Mutating a nanobody against a Suppressor of forked domain

The target is a eukaryotic Suppressor of forked domain-containing protein, and the sequence used here may be just one domain of it.

Target sequence: MFEGMLREYPKRTDLWSIYIDQEIRLGDEDVIRALFERAISLSLPPKKMKFLFKKYLEYEKSVGDEERIESVKRKAMEYVESTLT

Starting nanobody: QVQLQESGGGLVQPGGSLRLSCAASGSISGIVSVGWYRQAPGKQREQVATIFSSGNLEYADSVKGRFTISRDNAKNTVYLQMNSLKPEDTAVYYCNAKELNDDFDVTESWGQGTQVTVSS

Here is the predicted structure of the unmutated complex.
């Protein structure tokens, strides 16, 4: 199962992407958002984090609202700030 | 795209004070940080002070206790209050903004610079 693989290989964004796509297909927004939040909380290297933030932003553009879109952008700004300090 | 305009430079005696202003125009919602950098002739450009969107502040060791960076969000302006100025503070001071765009790429904008000269 994805949970075991991600516990062993938490930096593999391809695994995160496949898992997130599976949950998006199932359609439980709370589960999907929790998965995105777990992925971005790892503070992976910039290129991997850019991929995750872009995916999250596209998700919220499709199903969320302006507040949720702005929340993703704000979290990305917080991540970028952490890389600059 | 943000544009930056510095002002407030000039000639001042040692021990004097100056306040630099960096006015931002255009979209500012993606600005992650605004900072002041300086470059003296023959030297590399160095960070002086940075204010982040979070409110966190960062200062070079050489200016701690003498310089204060602040922000007025209503005017979209960042200030550098420079007290107890020394001849070694003489440089062109540049404002820099780092922005995060919708592709989550970080981009920079620079002002044209303002000259600060500390001399008796």

The site is mostly helical. It includes the target's nonpolar F53, A76, M77, V80 and L84, its charged K50, K54, R74 and E81, and T85 at the end of the chain. Numbering runs sequentially along each chain, without an antibody numbering scheme. Mutations are always in the nanobody, and target residues are identified as such.

All structures and binding outcomes here come from computed predictions of the interface, not from measurement. Each candidate is built from and compared with the working design, the best so far, which is initially the starting nanobody.

1. With S33->K, F52->N and L100->M, predicted affinity is lower. M100 covers the same target residues as leucine, A76, M77 and V80, and K33 only grazes the surface. In CDR2, F52 lies against target E81, L84 and T85, whereas N52 engages only E81. It forms a hydrogen bond there, but the binder's S54 and N56 lose theirs. Giving up the ring's broad contact is a likely cost.

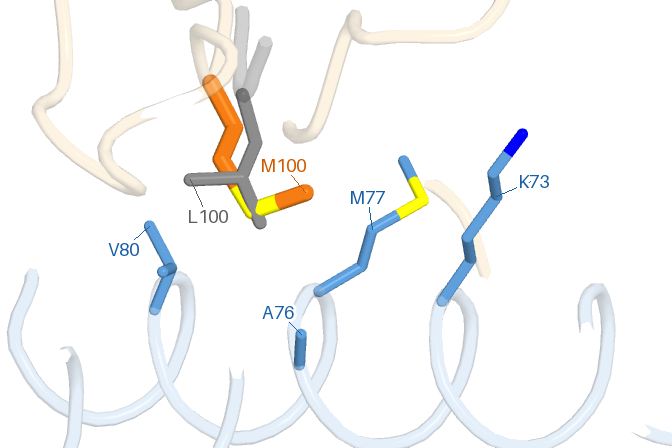
L100->M near target A76, M77 and V80, with the old side chain gray, the new one orange and target residues blue. Only one of the repeated predictions is pictured each time, with dashes for its possible hydrogen bonds; a bond that most other predictions lack is treated as absent in the text.

2. G30->H, S54->T and D105->L make a far poorer predicted binder, with no reliable placement on the target. Leucine cannot replace the salt bridge from D105 to target K50, and histidine adds bulk at a CDR1 glycine near target M77. Threonine retains the hydroxyl that S54 offers target E81, making it the mildest change chemically.

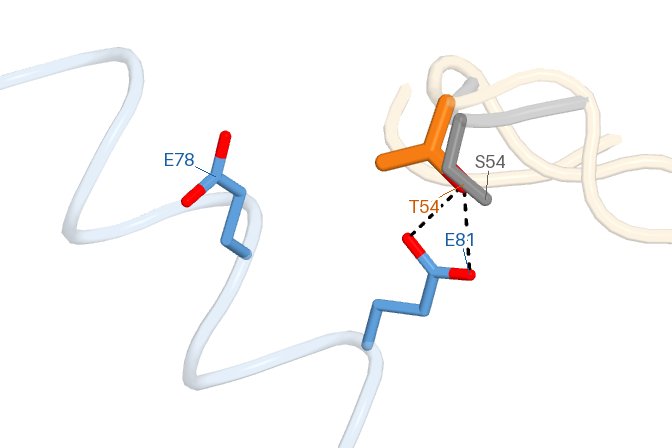
S54->T beside target E78 and E81.

3. The candidate with S29->R, S54->E, D102->N and F104->Y is expected to be a much weaker binder. Without a trustworthy model, only the old contacts offer clues. E54 would bring a negative charge toward target E81, and N102 cannot form a salt bridge with target K73. Y104 adds a hydroxyl to a CDR3 ring that nestles among target F53, K54, L57 and A76.

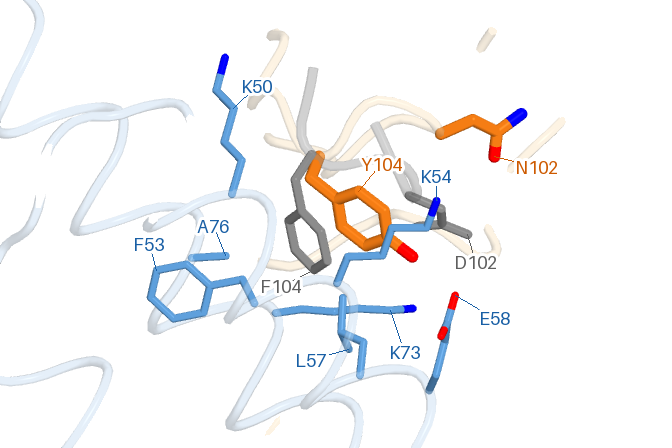
F104->Y and D102->N with target F53, K54, L57 and K73.

4. I31->M, V32->L, F104->Y and D105->Y are predicted to destabilize the complex greatly, and its geometry becomes uncertain. V32 in CDR1 fits against target M77, V80 and E81, where a longer side chain may lack room. Tyrosine again occupies position 104, and the charge pairing with target K50 is again removed, so several causes are plausible.

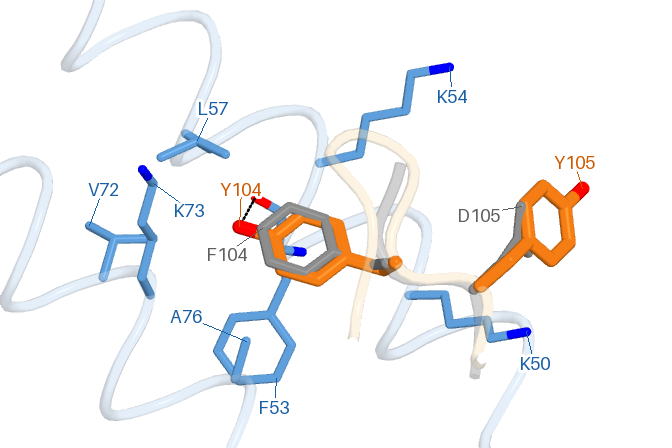
F104->Y and D105->Y near target K50, F53, K54 and L57.

5. Predicted binding is far weaker after S33->R, S54->M, D103->N and D105->S, with no dependable binding mode. Methionine cannot reproduce the hydrogen bond from S54 to target E81, and arginine is a large addition near target L84. CDR3 also loses acidic groups close to target K50 and K54. These effects cannot be separated here.

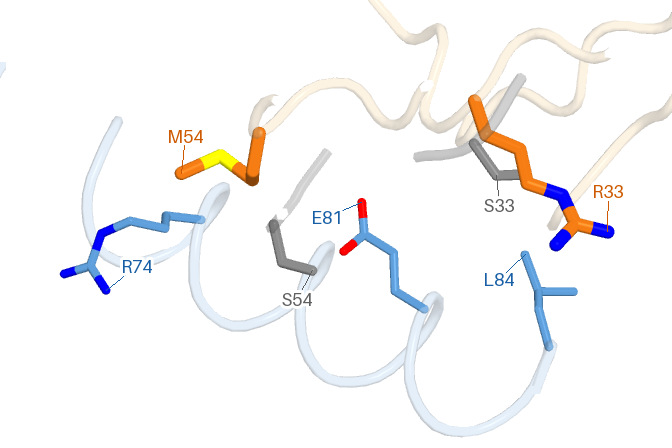
S54->M and S33->R with target R74, E81 and L84.

6. For G30->I, V32->E and D102->Y, predicted affinity is much lower. The complex cannot be modelled with confidence, but V32->E is a natural suspect: it would press a carboxylate against the target's nonpolar M77 and V80 and its like-charged E81. The salt bridge to target K73 is also given up.

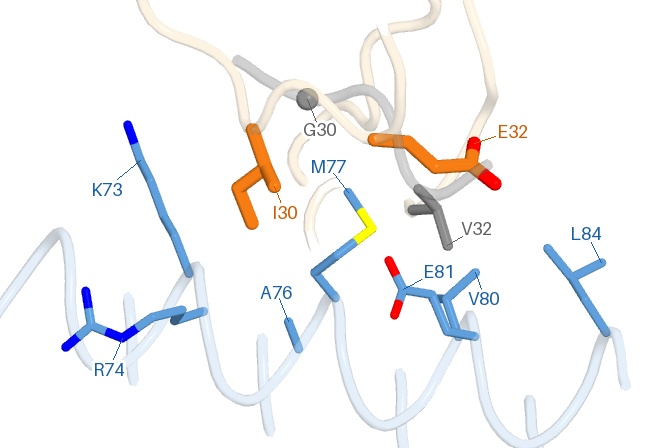
V32->E and G30->I beside target M77, V80 and E81.

7. F52->N, L100->P and D102->S yield a far poorer predicted binder that finds no convincing position. The ring at 52 is removed again, along with the leucine that covers target A76, M77 and V80. Proline also restricts the backbone and may distort CDR3. The working design is still the starting nanobody.

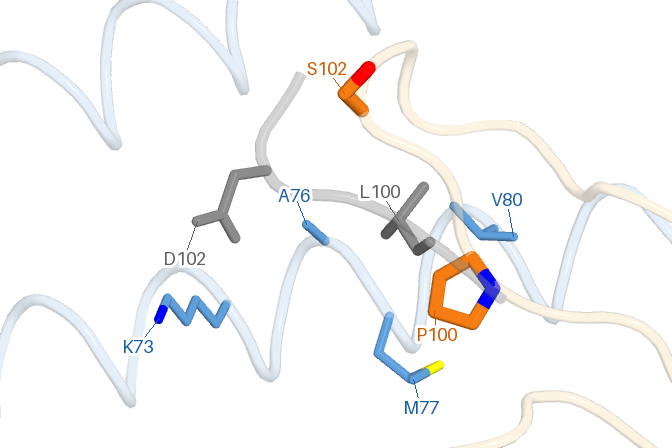
L100->P and D102->S near target K73, A76, M77 and V80.

8. With F52->Y, S53->L, D103->N and F104->L, predicted affinity is higher. Y52 preserves the ring's contacts. Where S53 only brushed the target, L53 rests on M77 and makes a backbone hydrogen bond to E81. N103 turns a marginal contact into a hydrogen bond with target K54, while L104 holds target F53, K54 and L57 but releases A76. The added contacts may explain the gain, which comes despite losing the salt bridge from D102 to target K73. This becomes the working design.

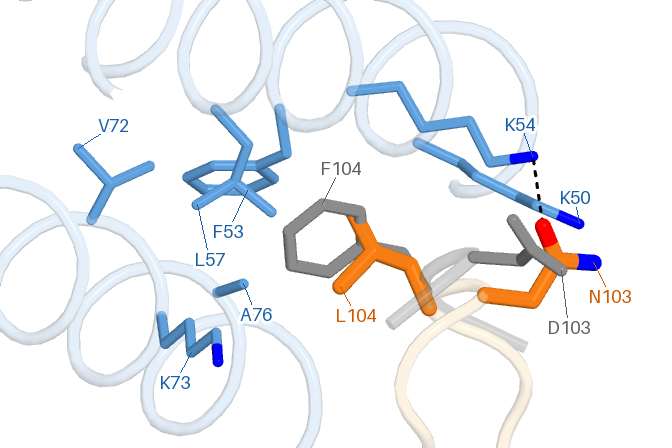
F104->L and D103->N with target F53, K54 and L57.

9. N56->L, K98->V and T107->V are predicted to stabilize the complex. In the working design N56 now only skims target E81, and leucine instead lies against target T85. V98 keeps the contact lysine made with target L84, and an uncharged side chain plausibly suits that greasy partner better. Position 107 has no lasting contact before or after. All three mutations are carried forward.

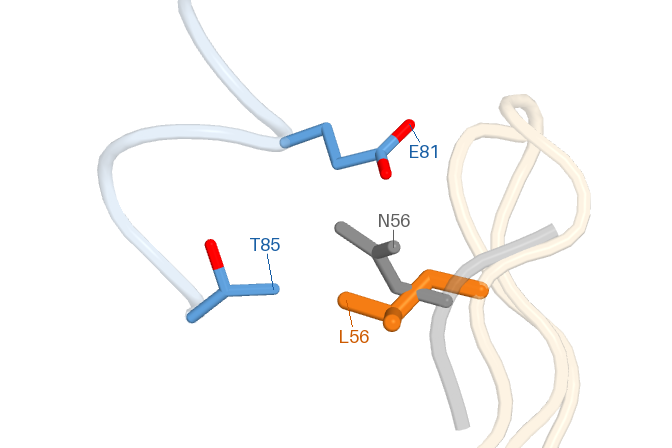
N56->L beside target E81 and T85.

10. The candidate carrying L53->M, S54->G and L56->I is expected to be a weaker binder. M53 still meets target M77, and I56 still meets target T85. Glycine keeps the backbone hydrogen bond to target E81 but loses the one from serine's side chain, which points to the missing hydroxyl as a likely cause.

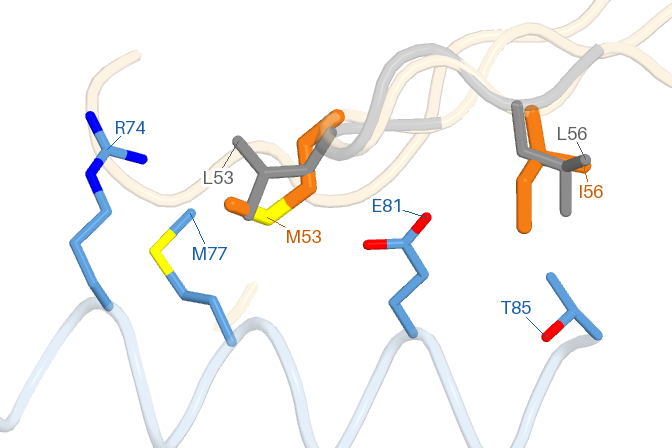
L53->M and L56->I near target M77, E81 and T85.

11. I28->T, E58->R and N101->D leave predicted binding about the same. Positions 28 and 101 have no regular contact with the target in either form. R58 reaches target T85, which glutamate hardly touched, and hydrogen-bonds to its backbone. A bond at this exposed edge may be worth little, and the working design is retained.

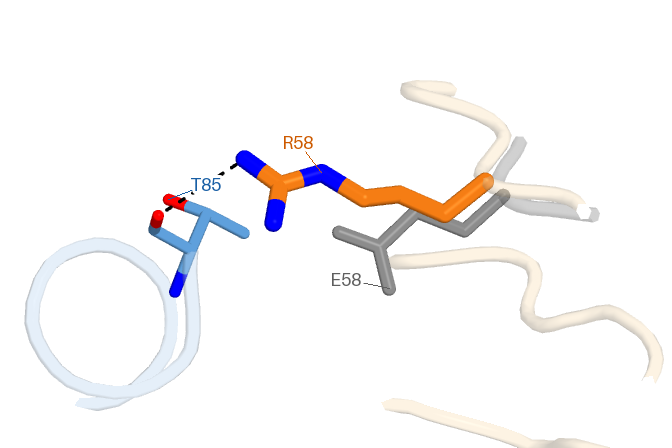
E58->R next to target T85.

12. After S33->T, Y52->H, N103->D and L104->S, predicted affinity is far lower and the binding mode is unresolved. Serine is too small and polar to replace leucine against target F53 and K54. Histidine offers a smaller, more polar ring to target L84 and T85. Reduced nonpolar contact at both ends of the site is a reasonable explanation.

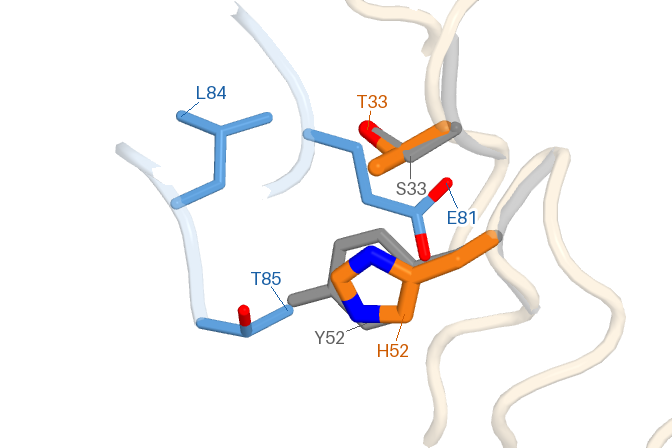
Y52->H and S33->T with target E81, L84 and T85, the variant laid onto the earlier design's pose.

13. G30->W, V32->F, S54->R and L104->Y give a much poorer predicted binder, again without a credible complex. Every mutation adds bulk. F32 may crowd target M77 and V80, and R54, although opposite in charge to target E81, may be too long to sit where serine bonds to it.

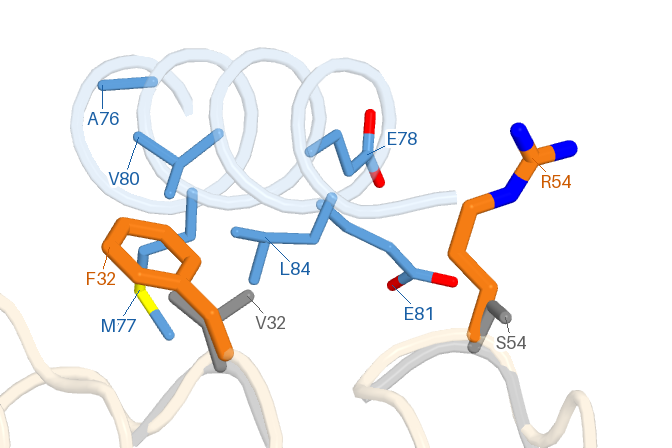
V32->F and S54->R near target M77, V80 and E81, the variant superimposed on the earlier design's pose.

14. Predicted affinity is essentially unchanged by S29->G, S54->T and D105->N. T54 keeps the backbone and side-chain hydrogen bonds to target E81 and also touches target E78. N105 trades the salt bridge with target K50 for a hydrogen bond, while N103 loses its bond to target K54. A polar partner for K50 thus seems sufficient, and threonine looks an unlikely culprit in candidate 2. The working design stays.

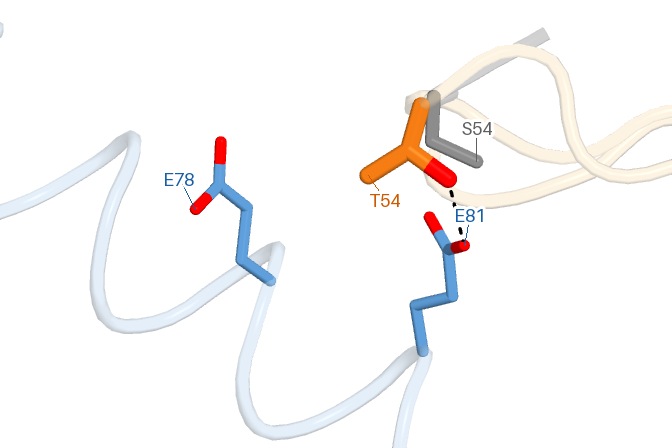
S54->T with target E78 and E81.

15. E58->N, L104->I and V106->Y are predicted to destabilize the complex severely. I104 actually reaches further than leucine, adding target K50, L57 and A76, and D102 regains its salt bridge with target K73. However, V106 sits against target V80, and tyrosine makes no stable contact in its place. That loss may matter, though the contacts do not fully explain so large a drop.

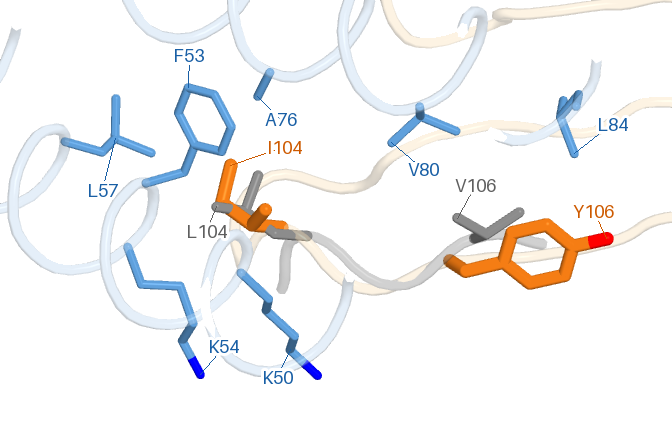
L104->I and V106->Y with target F53, K54, V80 and L84.

16. With Y52->F, E58->Q and L104->F, the candidate is a comparable predicted binder and is not adopted. F52 covers target E81, L84 and T85 just as tyrosine does, and Q58 stays peripheral. F104 adds target L57 and A76 without evident benefit. Restoring both original phenylalanines costs little, hinting that candidate 8 owed more to L53 or N103.

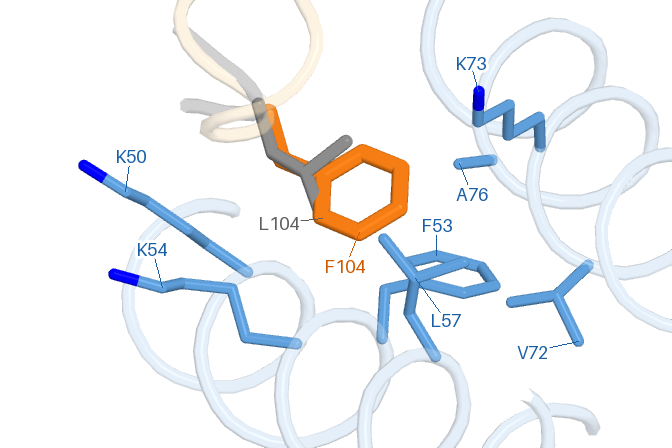
L104->F among target F53, K54, L57 and A76.

17. Predicted binding is much weaker with L53->Y, S54->G, L56->R and L100->A. Y53 keeps target M77 and adds E78, but G54 lacks the side-chain bond to target E81, and R56 leaves target T85. A100 reaches only target V80, uncovering A76 and M77. The binder's L104 shifts away from target K54 and its V106 off target V80, suggesting that the short alanine lets CDR3 rearrange.

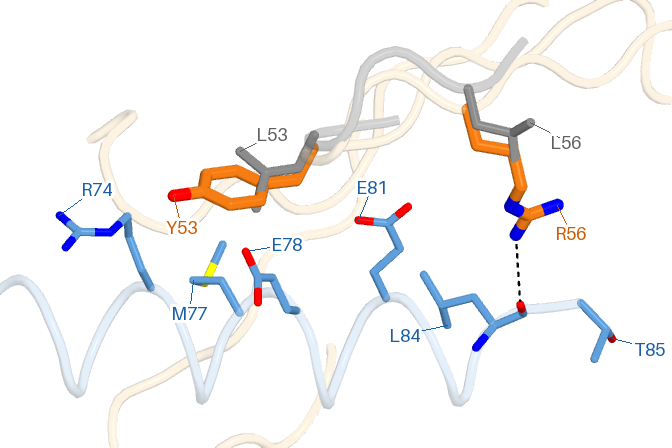
L53->Y and L56->R near target M77, E78, E81 and T85.

18. S33->E, Y52->T, V98->Y and N103->Y produce what is expected to be a far weaker binder. Like asparagine in candidate 1, T52 hydrogen-bonds to target E81 but abandons L84 and T85. Y98 still touches target L84, and E33 now puts a charge against that nonpolar residue. Y103 loses the hydrogen bond to target K54. The result again suggests that a polar bond cannot replace the ring at 52.

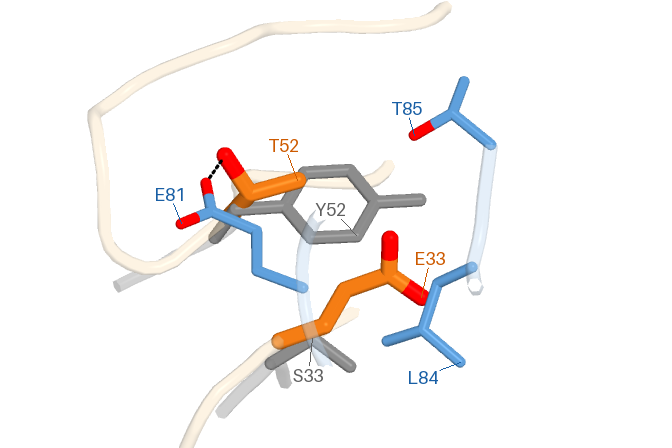
Y52->T and S33->E beside target E81, L84 and T85.

19. Y52->F, E58->R, V98->I and L104->F make no appreciable difference to predicted affinity. F52 and I98 preserve the contacts of the residues they replace. R58 hydrogen-bonds to the backbone of target L84, and F104 extends to target L57, K73 and A76. As before, extra contacts from these two positions bring no clear gain, and the working design stands.

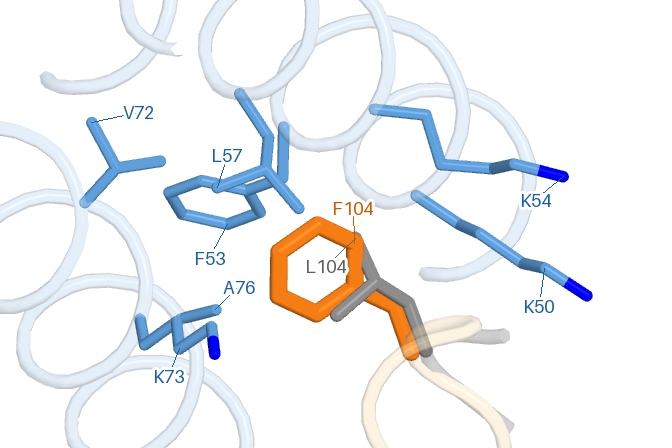
L104->F with target F53, K54, L57, K73 and A76.

The best design is candidate 9, which carries F52->Y, S53->L, N56->L, K98->V, D103->N, F104->L and T107->V. Its interface is modelled with confidence, and its predicted affinity is higher than that of the starting nanobody.

Final sequence: QVQLQESGGGLVQPGGSLRLSCAASGSISGIVSVGWYRQAPGKQREQVATIYLSGLLEYADSVKGRFTISRDNAKNTVYLQMNSLKPEDTAVYYCNAVELNDNLDVVESWGQGTQVTVSS

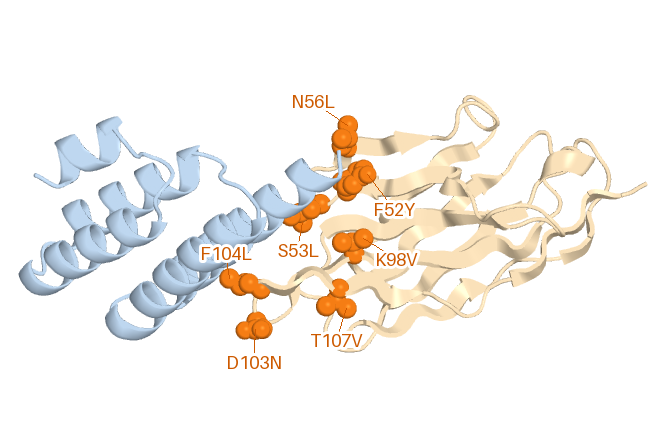
The whole final complex, with the target pale blue, the binder pale orange and side chains that differ from the start as orange spheres.

The predictions favor a binder that covers the target's A76, M77, V80, L84 and T85 with closely fitting nonpolar side chains. In the nanobody, that means valine at 32 and 106, leucine at 53, 56 and 100, valine or isoleucine at 98, and phenylalanine or tyrosine at 52. Leucine or phenylalanine at 104 serves the neighboring patch around target F53 and K54.

The favored polar contacts are compact: serine or threonine at 54 for target E81, aspartate or asparagine at 105 for target K50, and asparagine at 103 near target K54. The salt bridge to target K73 appears dispensable, and new hydrogen bonds from position 58 bring no clear predicted benefit.

The changes to avoid are those found in poorer predicted binders: bulk at 30, bulk or charge at 32, small polar residues at 52, loss of the hydroxyl at 54, alanine or proline at 100, and tyrosine at 104 or 106. Since every candidate combines several mutations, these preferences are inferred from patterns, and none is established for a single residue.